Target, a putative bacterial tRNA (cytidine(34)-2'-O)-methyltransferase: MLEIVLVEPEIPQNTGNIARTCVAVGARLHLVEPLGFSLDERQVRRAGLDYWPDLALRVWPNLDTLLATLHVPDSQSGIFLATTKGGRTYADVAYPPRTWLFFGKETAGLPAGLLSAHPGQCLRIPMLPGKRSLNLSNAVAVMAYEVLRQHGFPGLKQHGPSEENDGARAPHKEDL

Starting binder, a 64-residue minibinder: GVEFEVEANSKLEALEKLILKVYDFLSNEMPKPEAYFSEEGKKYRELEAYLVEEYMKVKKEEEQ

The two are predicted to dock like this:
């Protein structure tokens, strides 16, 4: 099971794009308040209108409440923190069956206290020297798909539809 | 509604087990926004928050 945690996300479009990724792969999305937008506003829903109803969602009043809940015993879980300051590359980790990926707010990333409490679990996405961090939604997609790859893409369709011998395909409404 | 019962040897253990049951119920039975934000979903979210608050209180008292 893949759990995606956004700590105090600020930009609704990023959260909407991440929600789309979560629905596509069967991950659960956790939002830790305060948010830079209202969930009662349709900003997030507009960004992800077609898939918002299918999203598995949890909303937390603060990070401490989420972390206290995670301290309930689960021997097959692991917590990993996405940060440009990570001492390990995201791909050099063996992800347990239940993986929690934490991502920080767009302007400041994750709280320093959380990072210091989890040394060795702070993971970096490699980039060329001197380059800025990736957009939050891109960072989530990259790290989520490495977890999924290691788990063998559970329940995911791994092959496109078979082509017919003549190479023709029928038109269909989804092309609109 | 749904009732949650556990067997435990301590208050802290009982709270841990109850939190897990309520968390699993919300996550498995009410994951989608329509159910999660409904009046029924709010009832279980408030129960979860209450149990977590009690857990943190009891755990702090045991550390003194």
């Amino acid at each position: 099971m893949l759990e995606i945690v956004l700590v105090e996300p600020e930009i609704p479009q990023n959260t909407g794009n991440i929600a789309r990724t979560c629905v596509a792969v069967g991950a659960r999305l956790h939002l830790v308040e305060p948010l830079g937008f209202s969930l009662d506003e349709r900003q997030v829903r507009r960004a992800g209108l077609d898939y918002w109803p299918d999203l598995a969602l949890r909303v937390w009043p603060n990070l401490d409440t989420l972390l206290a809940t995670l301290h309930v015993p689960d021997s097959q879980s692991g917590i990993f923190l996405a940060t440009t300051k990570g001492g390990r590359t995201y791909a050099d980790v063996a992800y347990p069956p239940r993986t929690w990926l934490f991502f920080g707010k767009e302007t400041a990333g994750l709280p320093a206290g959380l990072l210091s409490a989890h040394p060795g679990q702070c993971l970096r996405i490699p980039m060329l020297p001197g380059k800025r961090s990736l957009n939050l939604s891109n960072a989530v997609a990259v790290m989520a798909y490495e977890v999924l790859r290691q788990h063998g893409f559970p329940g995911l369709k791994q092959h496109g539809p078979s082509e017919e011998n003549d190479g023709a395909r029928a038109p269909h409404k989804e092309d609109l | 509604g749904v009732e949650f019962e556990v067997e435990a040897n301590s208050k802290l253990e009982a709270l841990e087990k109850l939190i897990l049951k309520v968390y699993d119920f919300l996550s498995n039975e009410m994951p989608k926004p329509e159910a999660y934000f409904s009046e029924e979903g709010k009832k279980y979210r408030e129960l979860e928050a209450y149990l977590v608050e009690e857990y943190m209180k009891v755990k702090k008292e045991e550390e003194q």

The site centers on the target's strand from L57 to W60, flanked by R28, R98 and helical residues including W52, D54 and A68. The binder meets it with three helices and a loop. All structures and binding effects here come from prediction, not laboratory measurement. Each trial edits the incumbent, the best binder so far.

Problem 1. How does E16D+P33L alter the interaction with the target?

Solution. The predicted interaction is diminished. E16, in helix 1, only grazes the target, while P33, in helix 2, rests against target W52. The variant has no reliable pose. Losing proline's rigid ring may matter, but the edits cannot be separated.

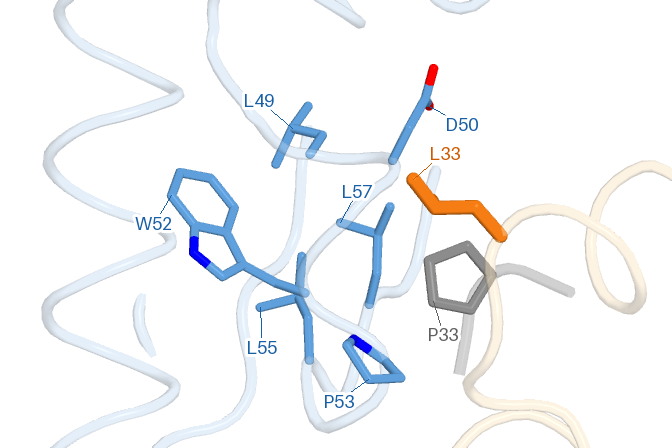
P33L near target W52, with the old side chain gray, the new one orange and target residues blue. Only one of the repeated predictions is pictured each time, with dashes for its possible hydrogen bonds; some don't hold up in repeat predictions, and the text doesn't count them.

Problem 2. Does I19E+K32I undermine what the incumbent does well?

Solution. Yes, predicted binding falls sharply. I19, in helix 1, lies against target V72, and loop residue K32 against target D54. Putting a charge beside valine and removing one beside aspartate may both be costly, though no dependable pose emerges to check.

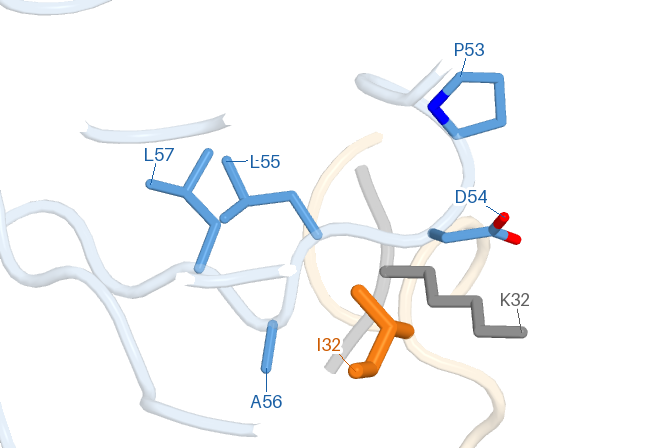
K32I near target D54, overlaid on the incumbent's pose.

Problem 3. Does K32Q+Y36W+K59R leave the target bound more firmly?

Solution. No, much less firmly, the prediction says, and placement becomes uncertain. Y36, in helix 2, packs against target R58 and V59 and hydrogen-bonds to the latter's backbone. Tryptophan lacks its hydroxyl, a plausible cause, although K32 also changes, as does the binder's peripheral K59.

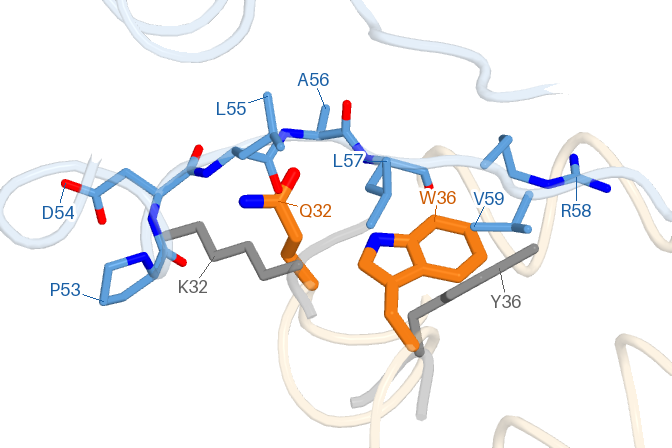
Y36W and K32Q near target D54, R58 and V59, overlaid on the incumbent's pose.

Problem 4. What is the binding verdict on Y23T+K32G?

Solution. Unfavorable: far weaker predicted binding, without a trustworthy pose. Y23, in helix 1, covers target R58 and W60 and hydrogen-bonds to target R98. Threonine probably cannot reach as far, and glycine may loosen the loop.

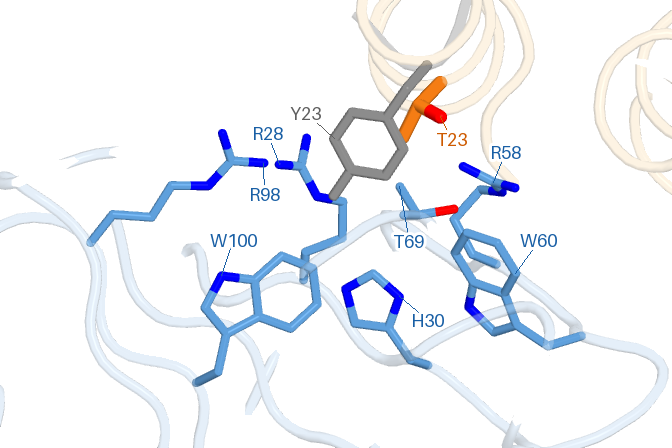
Y23T near target R58, W60 and R98.

Problem 5. What is Y23Q+Y36M+E48F likely to do to binding?

Solution. Likely diminish it greatly. The edits remove both tyrosines' hydrogen-bonding hydroxyls and the salt bridge from E48, in helix 3, to target R58. With no settled pose, blame cannot be divided.

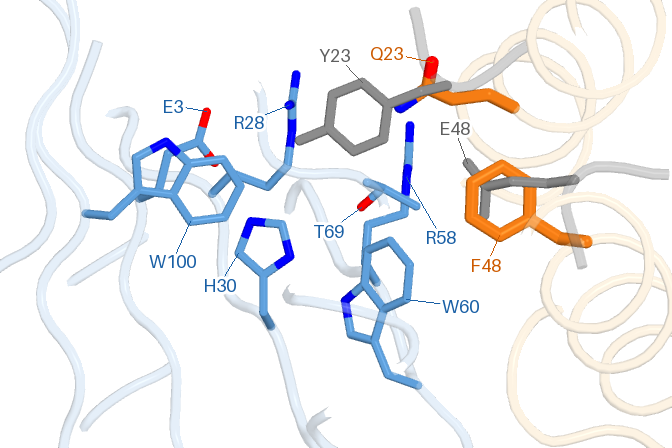
Y23Q and E48F near target R58 and W60.

Problem 6. Does Y23N+S27D+E48F bind more tightly or more loosely than the incumbent?

Solution. Far more tightly in the prediction, and all three edits carry forward. N23 gives up tyrosine's contacts but hydrogen-bonds to target R58. In the same helix, D27 keeps serine's backbone hydrogen bond to target R28 and adds salt bridges to target R28, R58 and R98. F48 trades a salt bridge for packing that extends from target W60 to T69.

Aspartate plausibly takes over pairing with the arginines, freeing position 48 to be hydrophobic. No edit earns sole credit, and E48F also appears in trial 5, so its company matters.

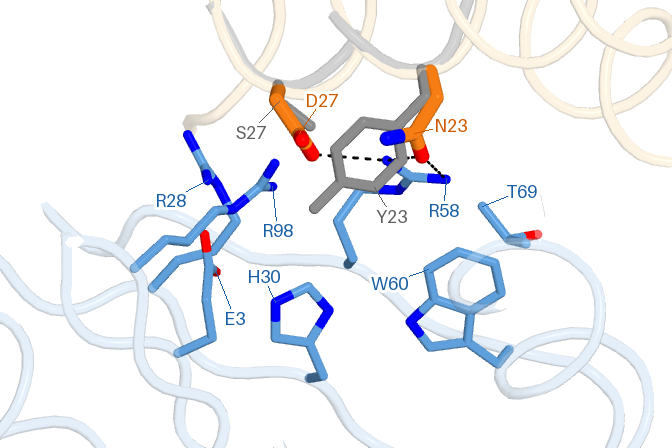
Y23N and S27D near target R28, R58 and R98.

Problem 7. How does I19Y+A35K alter the interaction?

Solution. The predicted interaction is enhanced, and both edits are kept. I19 by now only brushes target T69 and V72. The longer Y19 packs against target A68 and T69 and hydrogen-bonds to the A68 backbone. Binder L20 and N23 settle against target T69, and N23 gains a backbone hydrogen bond to target R58, while contacts with target V72 fade and binder F37 leaves target V59. Position 35, in helix 2, has no steady contact either way, so tyrosine is the likelier contributor.

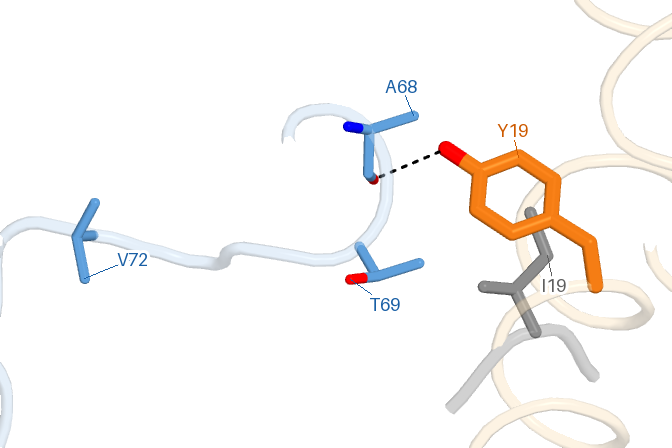
I19Y near target A68, T69 and V72.

Problem 8. Does N23F+F37V undermine the incumbent's hold?

Solution. Yes, severely, by prediction, leaving no credible pose. Phenylalanine cannot reproduce N23's side-chain hydrogen bond to target R58. Valine shortens F37, in helix 2, which leans on target L57.

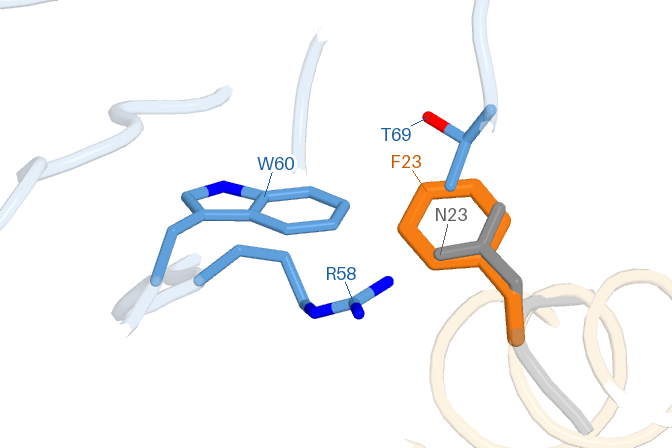
N23F near target R58, W60 and T69, overlaid on the incumbent's pose.

Problem 9. Does L26Y+F37V+F48L hold the target more firmly?

Solution. No, the modelled hold is far weaker and the pose unresolved. L26, in helix 1, sits against target R58, where tyrosine may crowd. Shrinking both phenylalanines could also leave gaps beside target L57, W60, T65 and T69.

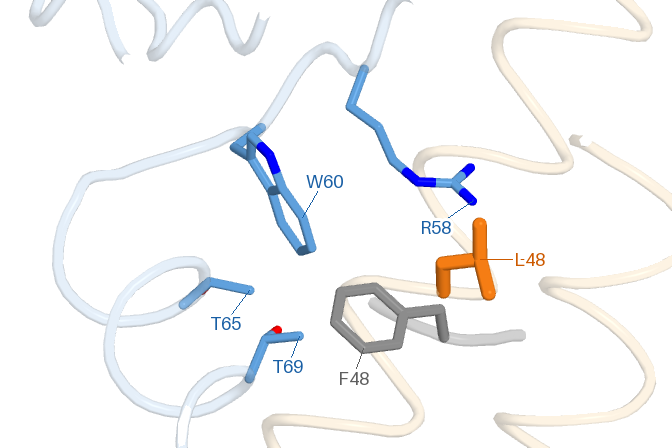
F48L near target W60, T65 and T69.

Problem 10. What is the verdict on Y19I+N23Y?

Solution. Unfavorable: much weaker computed binding, with no reliable placement. Restoring these starting residues removes the groups that hydrogen-bond to target A68 and R58. Y23 fits the starting design but may now compete with binder F48 for space near target W60.

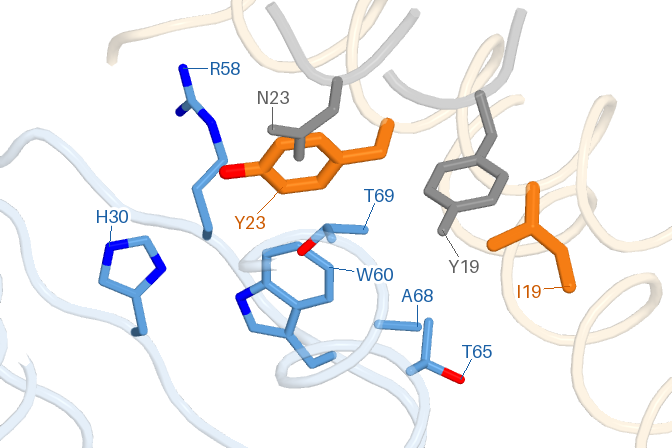
N23Y and Y19I near target R58, W60 and A68.

Problem 11. What is A49H likely to do to binding?

Solution. Likely enhance it, and H49 joins the incumbent. Alanine here in helix 3 makes no lasting contact, whereas histidine reaches target P61, and binder F37 regains target V59. This lone edit probably helps by laying a flat ring against proline, extending the interface.

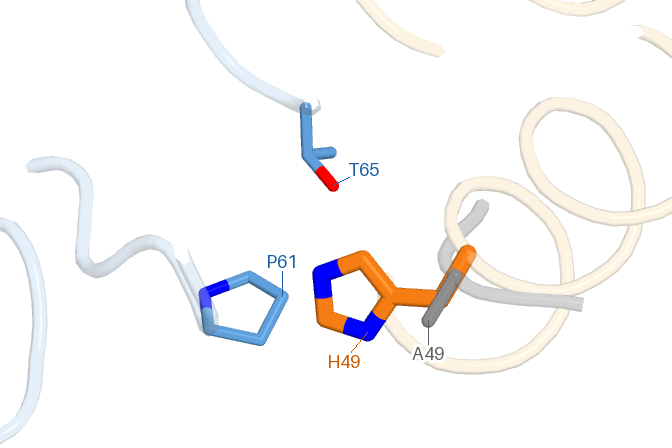
A49H near target P61 and T65.

Problem 12. Does Y19L+F48W bind more tightly or more loosely?

Solution. Much more loosely, according to the prediction. L19 loses tyrosine's packing and hydrogen bond at target A68 and merely skims T69. W48 keeps target W60 and T65 but loses T69, and binder F37 slips off target V59. A larger ring does not guarantee better packing.

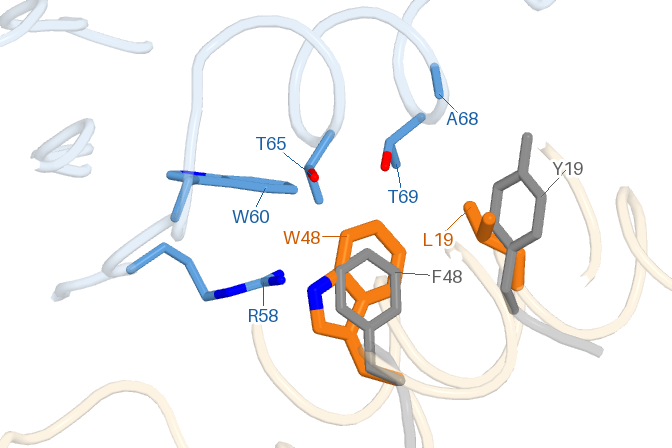
F48W and Y19L near target W60, T65, A68 and T69.

Problem 13. How does N23F alone alter the interaction?

Solution. The predicted interaction is greatly diminished, and no convincing pose remains. This edit is therefore enough to account for trial 8, leaving F37V's own effect unknown. The space between target R58 and T69 seems to suit a compact hydrogen-bonding side chain.

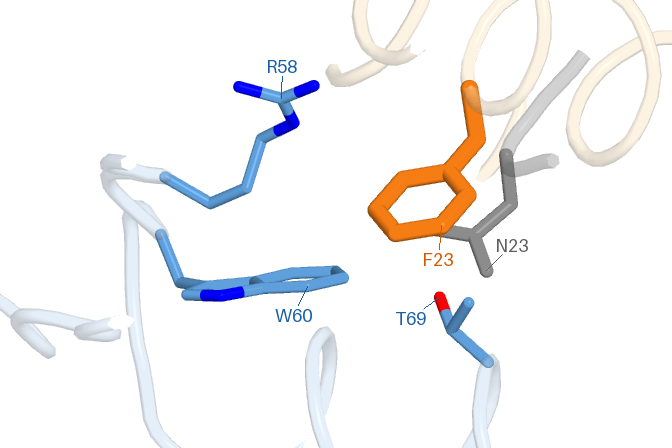
N23F near target R58, W60 and T69.

Problem 14. Does Y19F+L20T+K32M undermine what the incumbent does well?

Solution. Yes, predicted binding drops steeply. Lacking the hydroxyl, F19 leaves target A68 for T69, which T20 no longer holds. M32 moves from target D54 to W52 and L57. Binder K35 and Y36 gain contacts with target L57, but N23 and D27 lose their backbone hydrogen bonds, suggesting that helix 1 is less well seated.

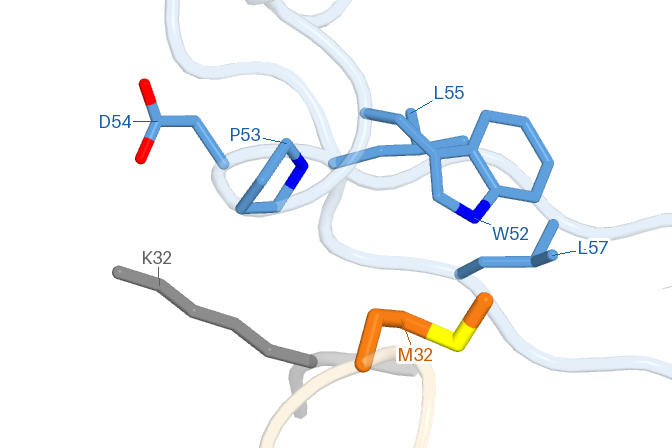
K32M near target W52, D54 and L57.

Problem 15. Is the target bound more firmly with N28Q+P31L?

Solution. No, far less firmly in the prediction. Q28, ending helix 1, loses a faint touch on target R28. In the loop, L31 preserves proline's packing on target A56 and backbone bond with target L57, so local contacts explain little. Binder P33 and F37 gain packing, but Y19 and L20 lose theirs and N23 loses its backbone hydrogen bond. Perhaps the altered loop shifts helix 1.

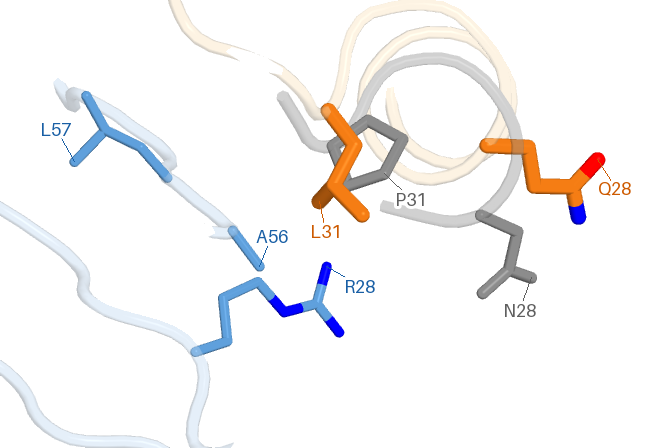
P31L and N28Q near target R28, A56 and L57.

Problem 16. What is the binding verdict on N23M+D27E?

Solution. Unfavorable: much weaker predicted binding, with the pose in doubt. Methionine lacks asparagine's amide for target R58. Glutamate keeps the charge but may overshoot target R28 and R58, though its effect is not isolated.

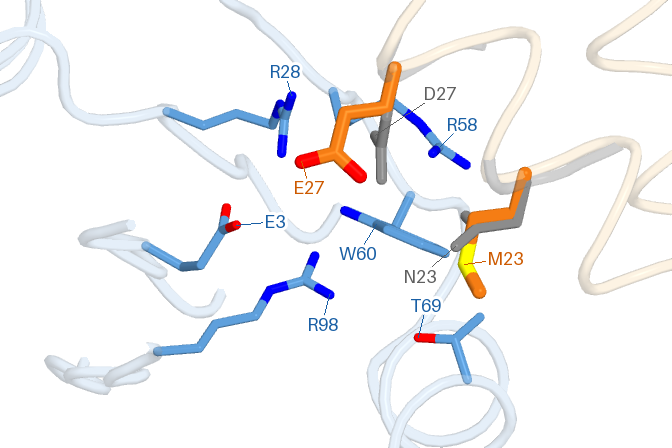
D27E and N23M near target R28 and R58, overlaid on the incumbent's pose.

The best design is the incumbent from trial 11, carrying I19Y+Y23N+S27D+A35K+E48F+A49H. It has a confidently modelled interface and far stronger predicted binding than the start.

Final binder: GVEFEVEANSKLEALEKLYLKVNDFLDNEMPKPEKYFSEEGKKYRELFHYLVEEYMKVKKEEEQ

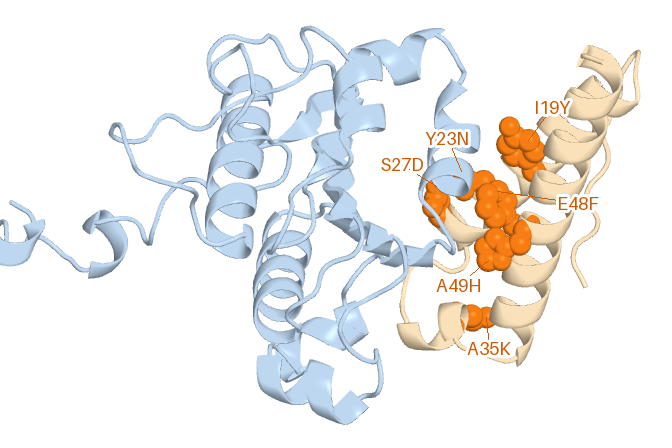
The final complex, with the target pale blue, the binder pale orange and changed side chains as orange spheres.

For this target, the predictions favor compact polar residues facing the arginines: binder N23 hydrogen-bonding to target R58, and D27 pairing with target R28 and R58. Around them they favor rings: Y19 reaching the backbone of target A68, F48 covering target W60, T65 and T69, and H49 against target P61. Binder L20, L26, P31, K32, P33, Y36 and F37 complete the surface and look worth keeping, though they are changed only in combinations.

The clearest thing to avoid is phenylalanine at 23 in this final arrangement. Combined edits also caution against other bulky residues there, removing the hydroxyl at 19 or 36, resizing F48, lengthening D27 and replacing the prolines at 31 and 33.